Q: The target is a bacterial anti-sigma factor antagonist, with this sequence: MSSTVSVLQPSGILDSTKVESFRQQVEEALAAGADIVLVDLQDISFIDSSGLGALVVVLKKVRAVDRRMYICSVNDQVRMLFELTSMDQVFSVLADRAEFEAKVLNAAE

The binder is a nanobody (VHH), and it starts as: QVQLQESGGGLVQPGGSLRLSCAASGFTGEILAESWVRQAPGEGREWVSFIVISNGKTYYADSVKGRFTIARDNVKNTLYLLMDSLKSDDTAVYYCAKFVRLRAGTEGDYWGQGTQVTVSS

Structure prediction before any mutation:
């Protein structure tokens, strides 16, 4: 049985101006039946506290409906932000889409 | 009543140097990291540099590596950005930002109002 994956790829800076749009995209993915939400940060250069809060809020929403969320392709700024706030112990972070495919999609088969 | 005051911007020729300062007062939370972020006309904001307060480790965007240096004076609670070998691409409003742990265990950001750097040929 295959899992339905929705990939969200925000760009630029994830800050207060983008939080609502990002949350709405996650909500739409769940409503469309996504079993797994992958947040690909390869085009993100910076996340502020509003962006971090948005990631926490959407993680809670995904878990509340018994689905899974992964994050991949974090840069040095995002990685250090996660480490400073201990969110590296909360988020499921993978190196890139290839690791997601190998460890999550292919392993689940 | 947290206040961030940026200064040191201005007009400079290509190849020139500037030092930006960001003075802070009124903080009661724990500062975890400090950043410089810039915004060129018609562009989105671009991360420039980041310093982790607990260990002093610095990070730079590839576009500024080797030319810019982030530094902090812990006594004055002042953040600096030393900019050398300036190029026209560096023209932007530069903002300082502080990432802090709040008392409730959540995180917050404080932003300055920005200082203009113009590099004209």
């Amino acid at each position: 049985m295959s899992s339905t994956v929705s990939v969200l790829q925000p760009s630029g800076i994830l800050d207060s101006t983008k939080v609502e749009s990002f949350r709405q995209q996650v909500e739409e993915a769940l409503a469309a039946g996504a079993d797994i939400v992958l947040v690909d940060l390869q085009d993100i250069s910076f996340i502020d506290s509003s962006g971090l809060g948005a990631l926490v809020v959407v993680l809670k929403k995904v878990r509340a409906v018994d689905r899974r969320m992964y994050i991949c392709s974090v840069n040095d700024q995002v990685r250090m932000l996660f480490e400073l706030t201990s969110m590296d112990q909360v988020f499921s972070v993978l190196a890139d889409r290839a690791e997601f495919e190998a460890k999550v999609l292919n392993a689940a088969e | 009543q947290v206040q961030l005051q940026e200064s040191g911007g201005g007009l400079v020729q290509p190849g020139g140097s500037l030092r930006l300062s960001c003075a802070a007062s009124g903080f009661t939370g724990e500062i975890l990291a400090e950043s410089w972020v810039r915004q060129a006309p018609g562009e989105g904001r671009e991360w420039v540099s980041f310093i982790v307060i607990s260990n002093g480790k610095t990070y730079y965007a590839d576009s500024v590596k080797g030319r810019f240096t982030i530094a902090r004076d812990n006594v004055k609670n002042t953040l600096y950005l030393l900019m050398d070998s300036l190029k026209s691409d560096d023209t932007a409003v530069y903002y300082c930002a502080k990432f802090v742990r709040l008392r409730a265990g959540t995180e917050g950001d404080y932003w300055g109002q920005g200082t203009q750097v113009t590099v004209s040929s």

Where do the two meet?

A: The site spans the target's loop residues G12, I13, D15, S45, F46 and D48, and its helical residues S49, D76, Q77, M80, L81, L84 and T85. Numbering is sequential along each chain, with no antibody scheme. All structures and outcomes here come from computed models of the complex, not from measurements.

Q: What does N55T do in the binder's CDR2?

A: The calculation is indifferent to it. Neither asparagine nor threonine makes lasting contact with the target, so the starting design remains the current lead.

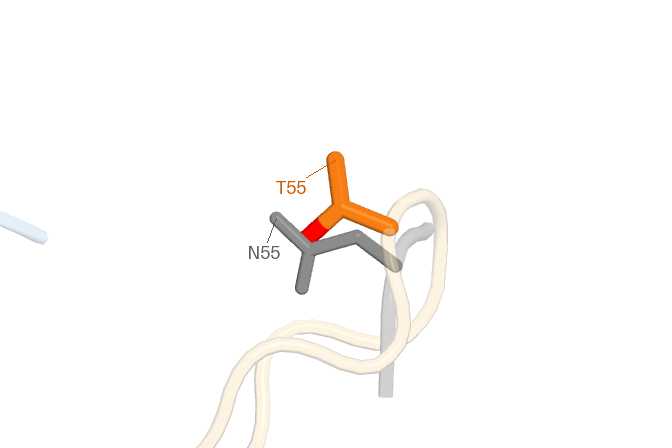
The binder's N55T edit, old side chain in gray and new in orange, with no target residue (blue in these close-ups) near enough to draw. Here and below, any dashes link polar atoms that lie close in one sampled model; the description keeps to bonds found in a majority of the models.

Q: What about I53W in CDR2 together with F99L in CDR3?

A: That mutant comes out about level and is set aside. Position 53 has no stable contact with either side chain. The binder's F99 rests against the target's S49, L81 and T85, while the smaller leucine keeps only L81. That hydrophobic contact may be enough here, though the paired edit leaves this uncertain.

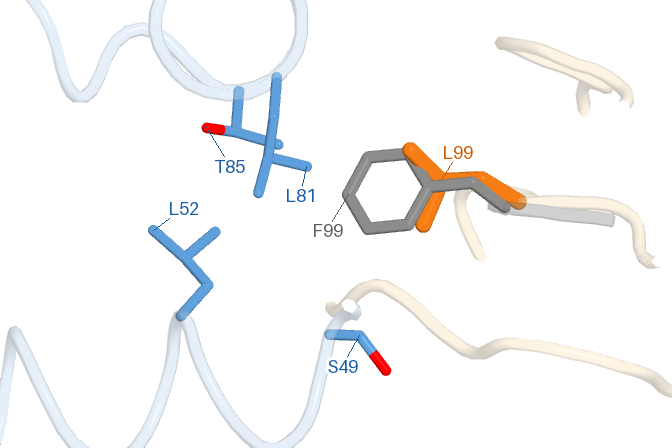
The F99L edit with the target's S49, L52, L81 and T85.

Q: And G108K, in CDR3?

A: It is neither favored nor disfavored, and the current lead stands. Glycine and lysine both just graze the target's S49, so the added length and positive charge find no new partner.

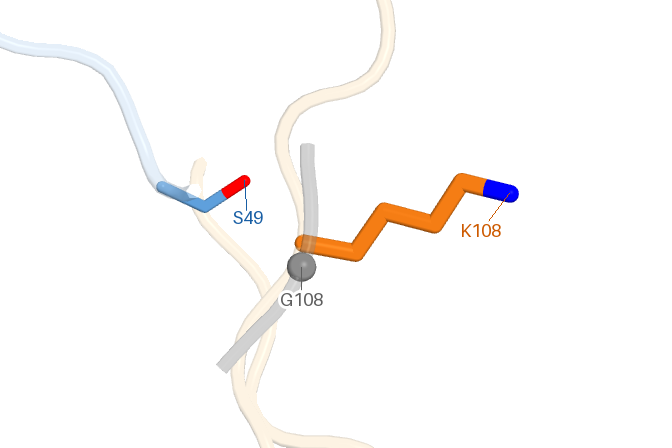
The G108K edit beside the target's S49.

Q: How does Y59V in CDR2 fare?

A: About the same, so it is not kept. Tyrosine lies against the target's M80, and valine meets both D76 and M80. Elsewhere, the binder's L32 gains contact with the target's L84 and its F50 with F46, while its V37 loses F46 and its W47 loses Q77. The gains and losses may cancel.

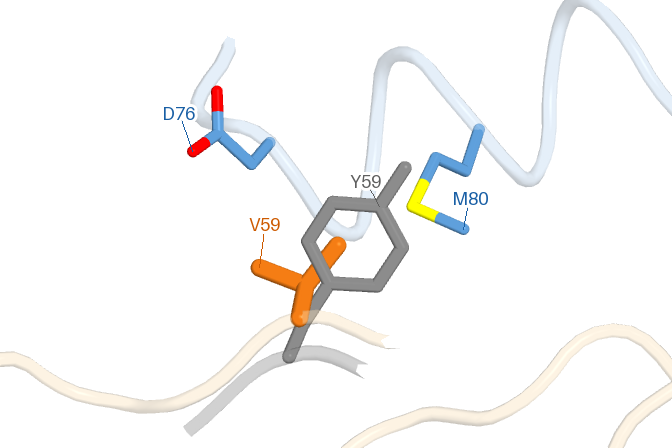
The Y59V edit with the target's D76 and M80.

Q: What happens with D109S in CDR3?

A: The calculation favors it, and this mutant becomes the current lead. The aspartate hydrogen-bonds to the target's S49 but holds a negative charge next to the target's D48. Serine keeps that hydrogen bonding and still touches D48, so relief of charge repulsion is the likely benefit. In the binder's framework, W111 also gains a hydrogen bond to D48 and V37 reaches the target's I13, although W47 loses its contact with Q77.

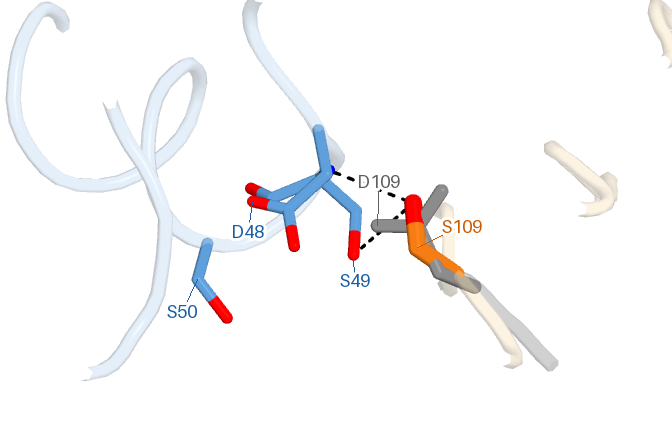
The D109S edit with the target's D48, S49 and S50.

Q: With that serine in place, what does G108I do?

A: It is favored too, and joins D109S in the current lead. Isoleucine only brushes the target's S49, as glycine does, so its own contacts do not explain the gain. Elsewhere, the binder's R45 forms a salt bridge with the target's D15, and its W111 settles against D48. A branched residue replacing flexible glycine may steady the loop, but that is an inference.

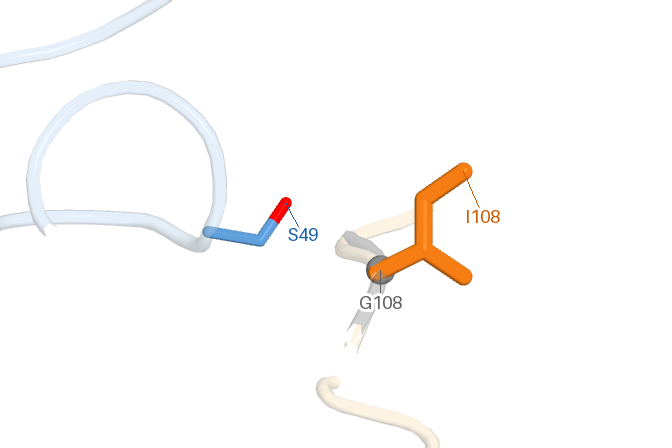
The G108I edit beside the target's S49.

Q: And the neighboring edit, E107N?

A: The calculation sees little difference, so E107 stays. Glutamate leans on the target's T85, whereas asparagine only skims S49 and T85. Neither that packing nor the charge seems to matter much.

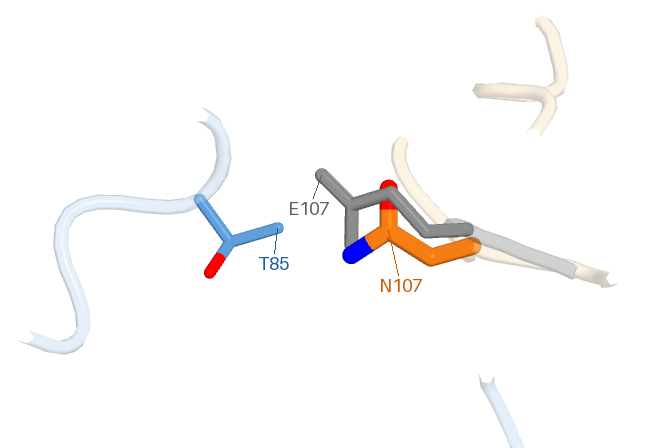
The E107N edit beside the target's T85.

Q: What about I108Y combined with S109D?

A: This mutant is strongly disfavored and is dropped. Tyrosine, like isoleucine, hardly reaches the target's S49. Aspartate again sits close to the target's D48, the binder's W111 loses its hydrogen bond and packing there, and its V37 parts from I13. Renewed repulsion is a plausible cause, but this mutant cannot separate the edits.

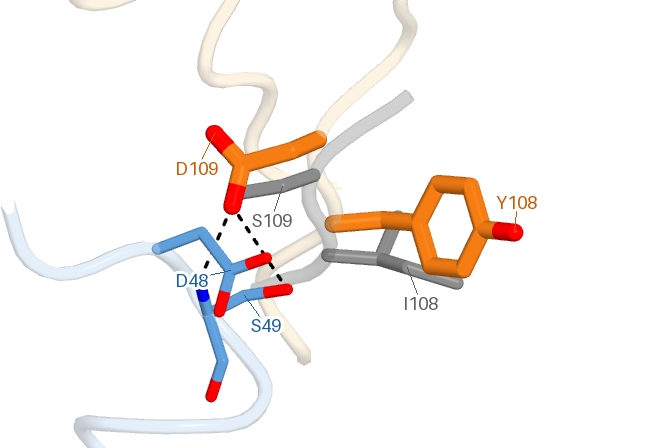
The I108Y and S109D edits with the target's D48 and S49.

Q: How do N55T and Y59R do together in CDR2?

A: The pair is favored by the calculation, and both enter the current lead. Position 55 still has no regular partner. Tyrosine 59 lies against the target's D76 and M80 in this background, while arginine only grazes D76. Around it, the binder's A33, W47 and F50 gain contact with the target's M80, Q77 and D76 respectively, and its V37 loses I13.

Since N55T alone is neutral in the starting design, Y59R is the likelier contributor, though it is not tested separately. A positive charge may suit the area around the acidic D76, but no salt bridge appears.

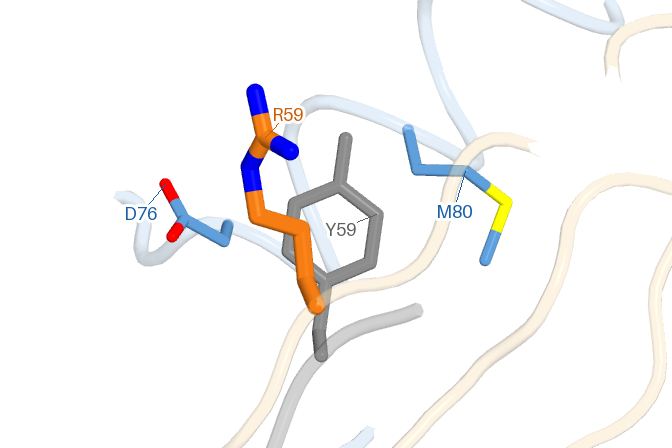
The Y59R edit with the target's D76 and M80.

Q: What does S109D do on its own?

A: The calculation disfavors it heavily, so serine stays. Aspartate still hydrogen-bonds to the target's S49, but it puts like charges together at D48, and the binder's W111 loses its hydrogen bond to that residue. The binder's S35 also loses the target's F46, and its W47 trades packing on S45 for D76. This edit alone is enough for a large penalty, which supports the repulsion reading.

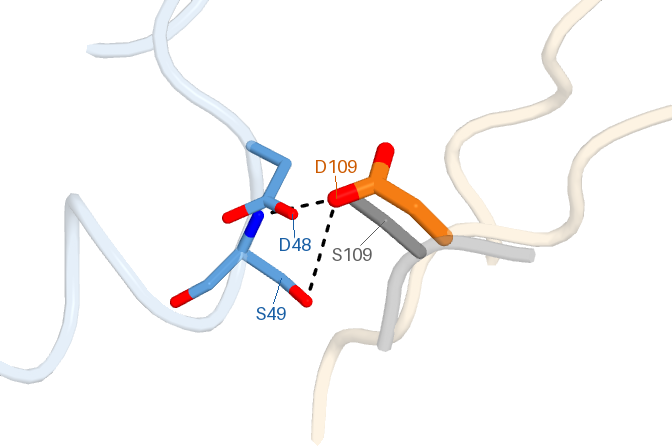
The S109D edit with the target's D48 and S49.

Q: And V52A, in CDR2?

A: It is disfavored, and valine is retained. Valine lightly touches the target's M80 and L84, and alanine keeps only the faint contact with M80. Even loose cover over this hydrophobic patch may be useful.

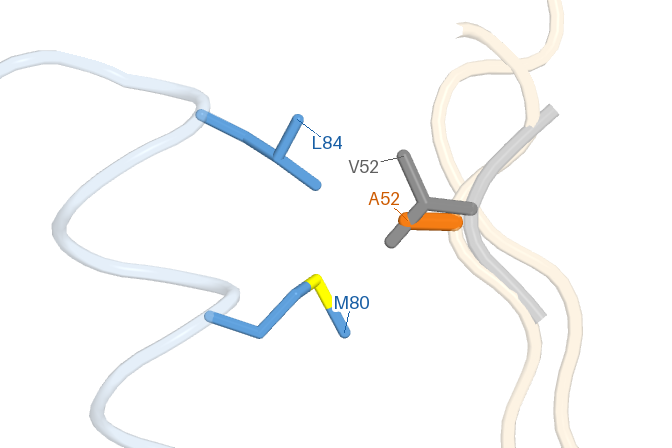
The V52A edit with the target's M80 and L84.

Q: What comes of L32N in CDR1 together with S109E?

A: That mutant is disfavored by a wide margin and is discarded. In the current lead, L32 brushes the target's L84 and S109 engages its D48 and S49. The mutant cannot be placed reliably on the target, so its contacts are unknown. Another acid near D48 would fit the aspartate result, but L32N may share the blame.

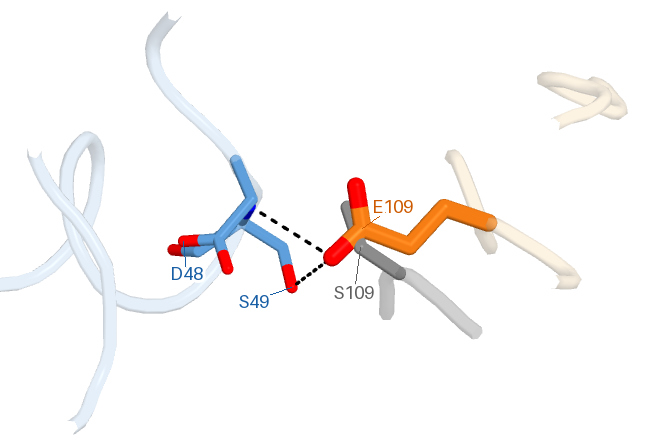
The S109E edit with the target's D48 and S49.

Q: What about S109W?

A: It is strongly disfavored, leaving the current lead unchanged. Tryptophan gives up serine's hydrogen bonding with the target's S49 and lies against F46 and M80 instead. The binder's S35 and W47 lose their packing on F46, and W47 on S45 as well. New contacts, from W47 to the target's D76 and from the binder's E107 backbone to S49, do not compensate. The ring is probably too bulky for the place serine occupies.

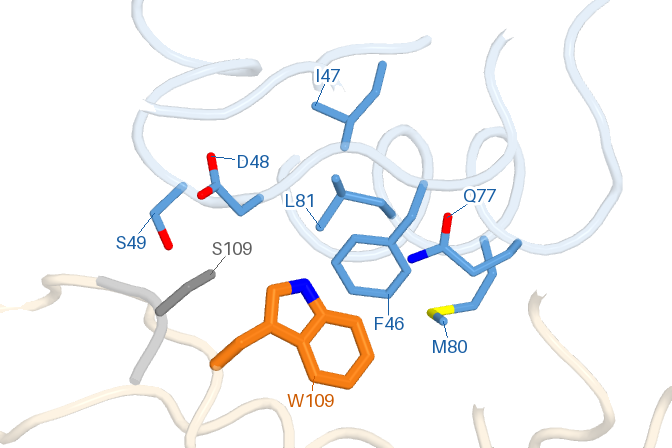
The S109W edit with target residues including F46, D48, S49 and M80.

Q: How does F99I fare in CDR3?

A: The calculation sharply disfavors it, so F99 stays. Phenylalanine sits against the target's S49, L81 and T85, while isoleucine makes only glancing contact with S49, M80 and L81. An added hydrogen bond from the binder's S109 to S49 does not rescue it. Leucine keeps its packing on L81 and is tolerated in the earlier paired mutant, so shape seems to matter as well as hydrophobicity.

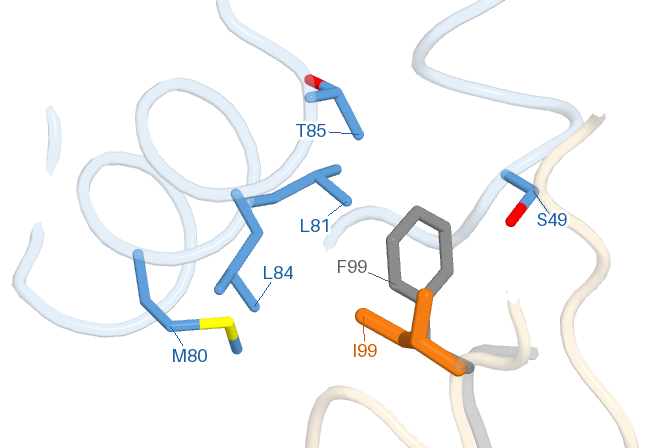
The F99I edit with the target's S49, M80, L81, L84 and T85.

Q: And F50T, in CDR2?

A: It is roughly neutral and is not carried forward. Phenylalanine covers the target's D76, Q77 and M80, and threonine keeps only M80. The binder's V52 closes onto M80 and L84, and its R59 onto M80, while its A33 loses M80. The neighbors appear to make up for the missing ring.

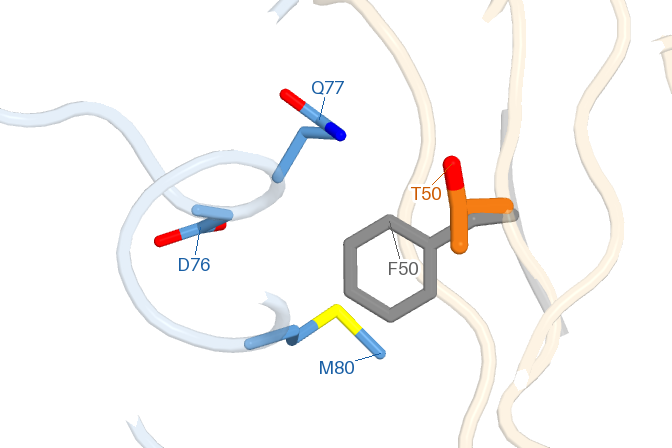
The F50T edit with the target's D76, Q77 and M80.

Q: What about R101Y with I108F, both in CDR3?

A: The pair is heavily disfavored, and neither edit is kept. R101 hydrogen-bonds to the backbone of the target's L84, whereas tyrosine finds no lasting contact. Position 108 just skims the target's S49 either way. The lost hydrogen bond is the most visible explanation, but I108F also removes a favored isoleucine.

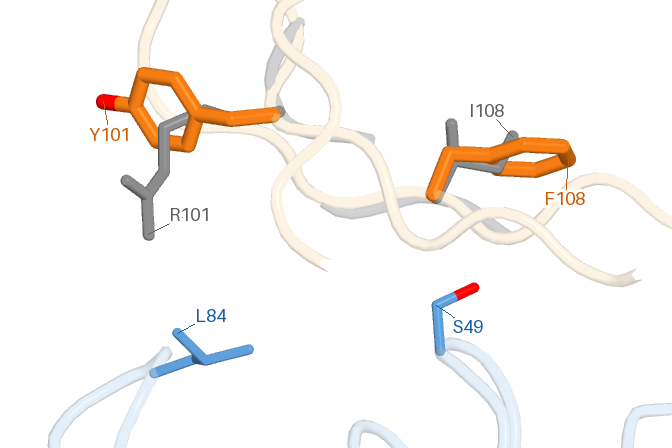
The R101Y and I108F edits with the target's S49 and L84.

Q: What does F50R do?

A: It is strongly disfavored by the calculation, so F50 remains. Arginine keeps the target's M80 and loses D76 and Q77, while the binder's V52 gains packing on M80. Threonine loses the same contacts without penalty, so their loss does not explain the result. A long, charged side chain may be costly to bury beside M80, even with D76 nearby.

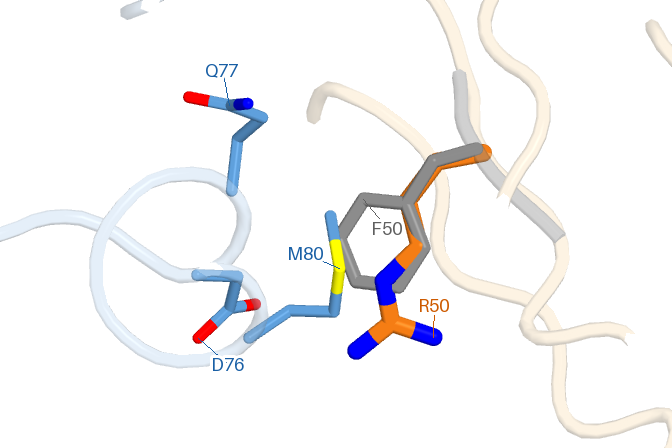
The F50R edit with the target's D76, Q77 and M80.

Q: Which design comes out best overall?

A: The one carrying N55T, Y59R, G108I and D109S. The calculation favors it greatly over the start, and its predicted interface is moderately confident. Its sequence is: QVQLQESGGGLVQPGGSLRLSCAASGFTGEILAESWVRQAPGEGREWVSFIVISTGKTRYADSVKGRFTIARDNVKNTLYLLMDSLKSDDTAVYYCAKFVRLRAGTEISYWGQGTQVTVSS

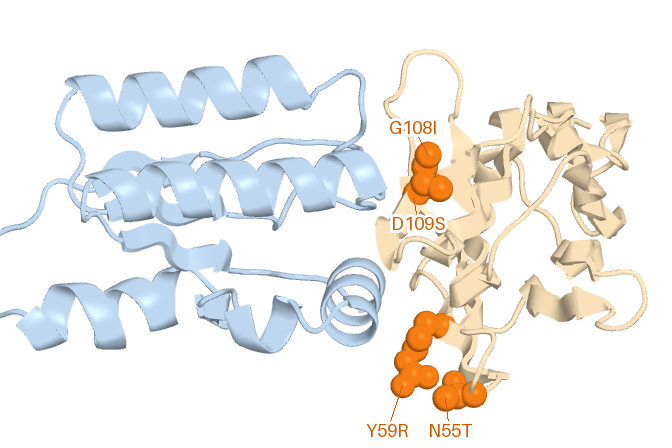
The whole final complex, with the target in pale blue, the binder in pale orange and the side chains that differ from the start as orange spheres.

Q: What does this target want from a binder?

A: The predictions favor a small, uncharged, hydrogen-bonding residue at binder position 109, where serine faces the target's D48 and S49. They also favor isoleucine at 108, phenylalanine at 99 against the target's L81 and T85, and valine over alanine at 52. R59 is favored alongside T55, and R101 seems worth keeping for its bond to the target's L84 backbone, though the evidence for both arginines comes from paired edits.

In the final model, the binder's S35, V37, W47 and W111 gather around the target's F46, its R45 and W47 hydrogen-bond through their backbones to the target's S45, and W111 bonds to D48. No edit tests those positions directly. Binder position 50 accepts phenylalanine or threonine against the target's M80, and positions 55 and 107 seem tolerant.

The predictions disfavor isoleucine at 99, arginine at 50 and, most consistently, an acidic or bulky side chain at 109.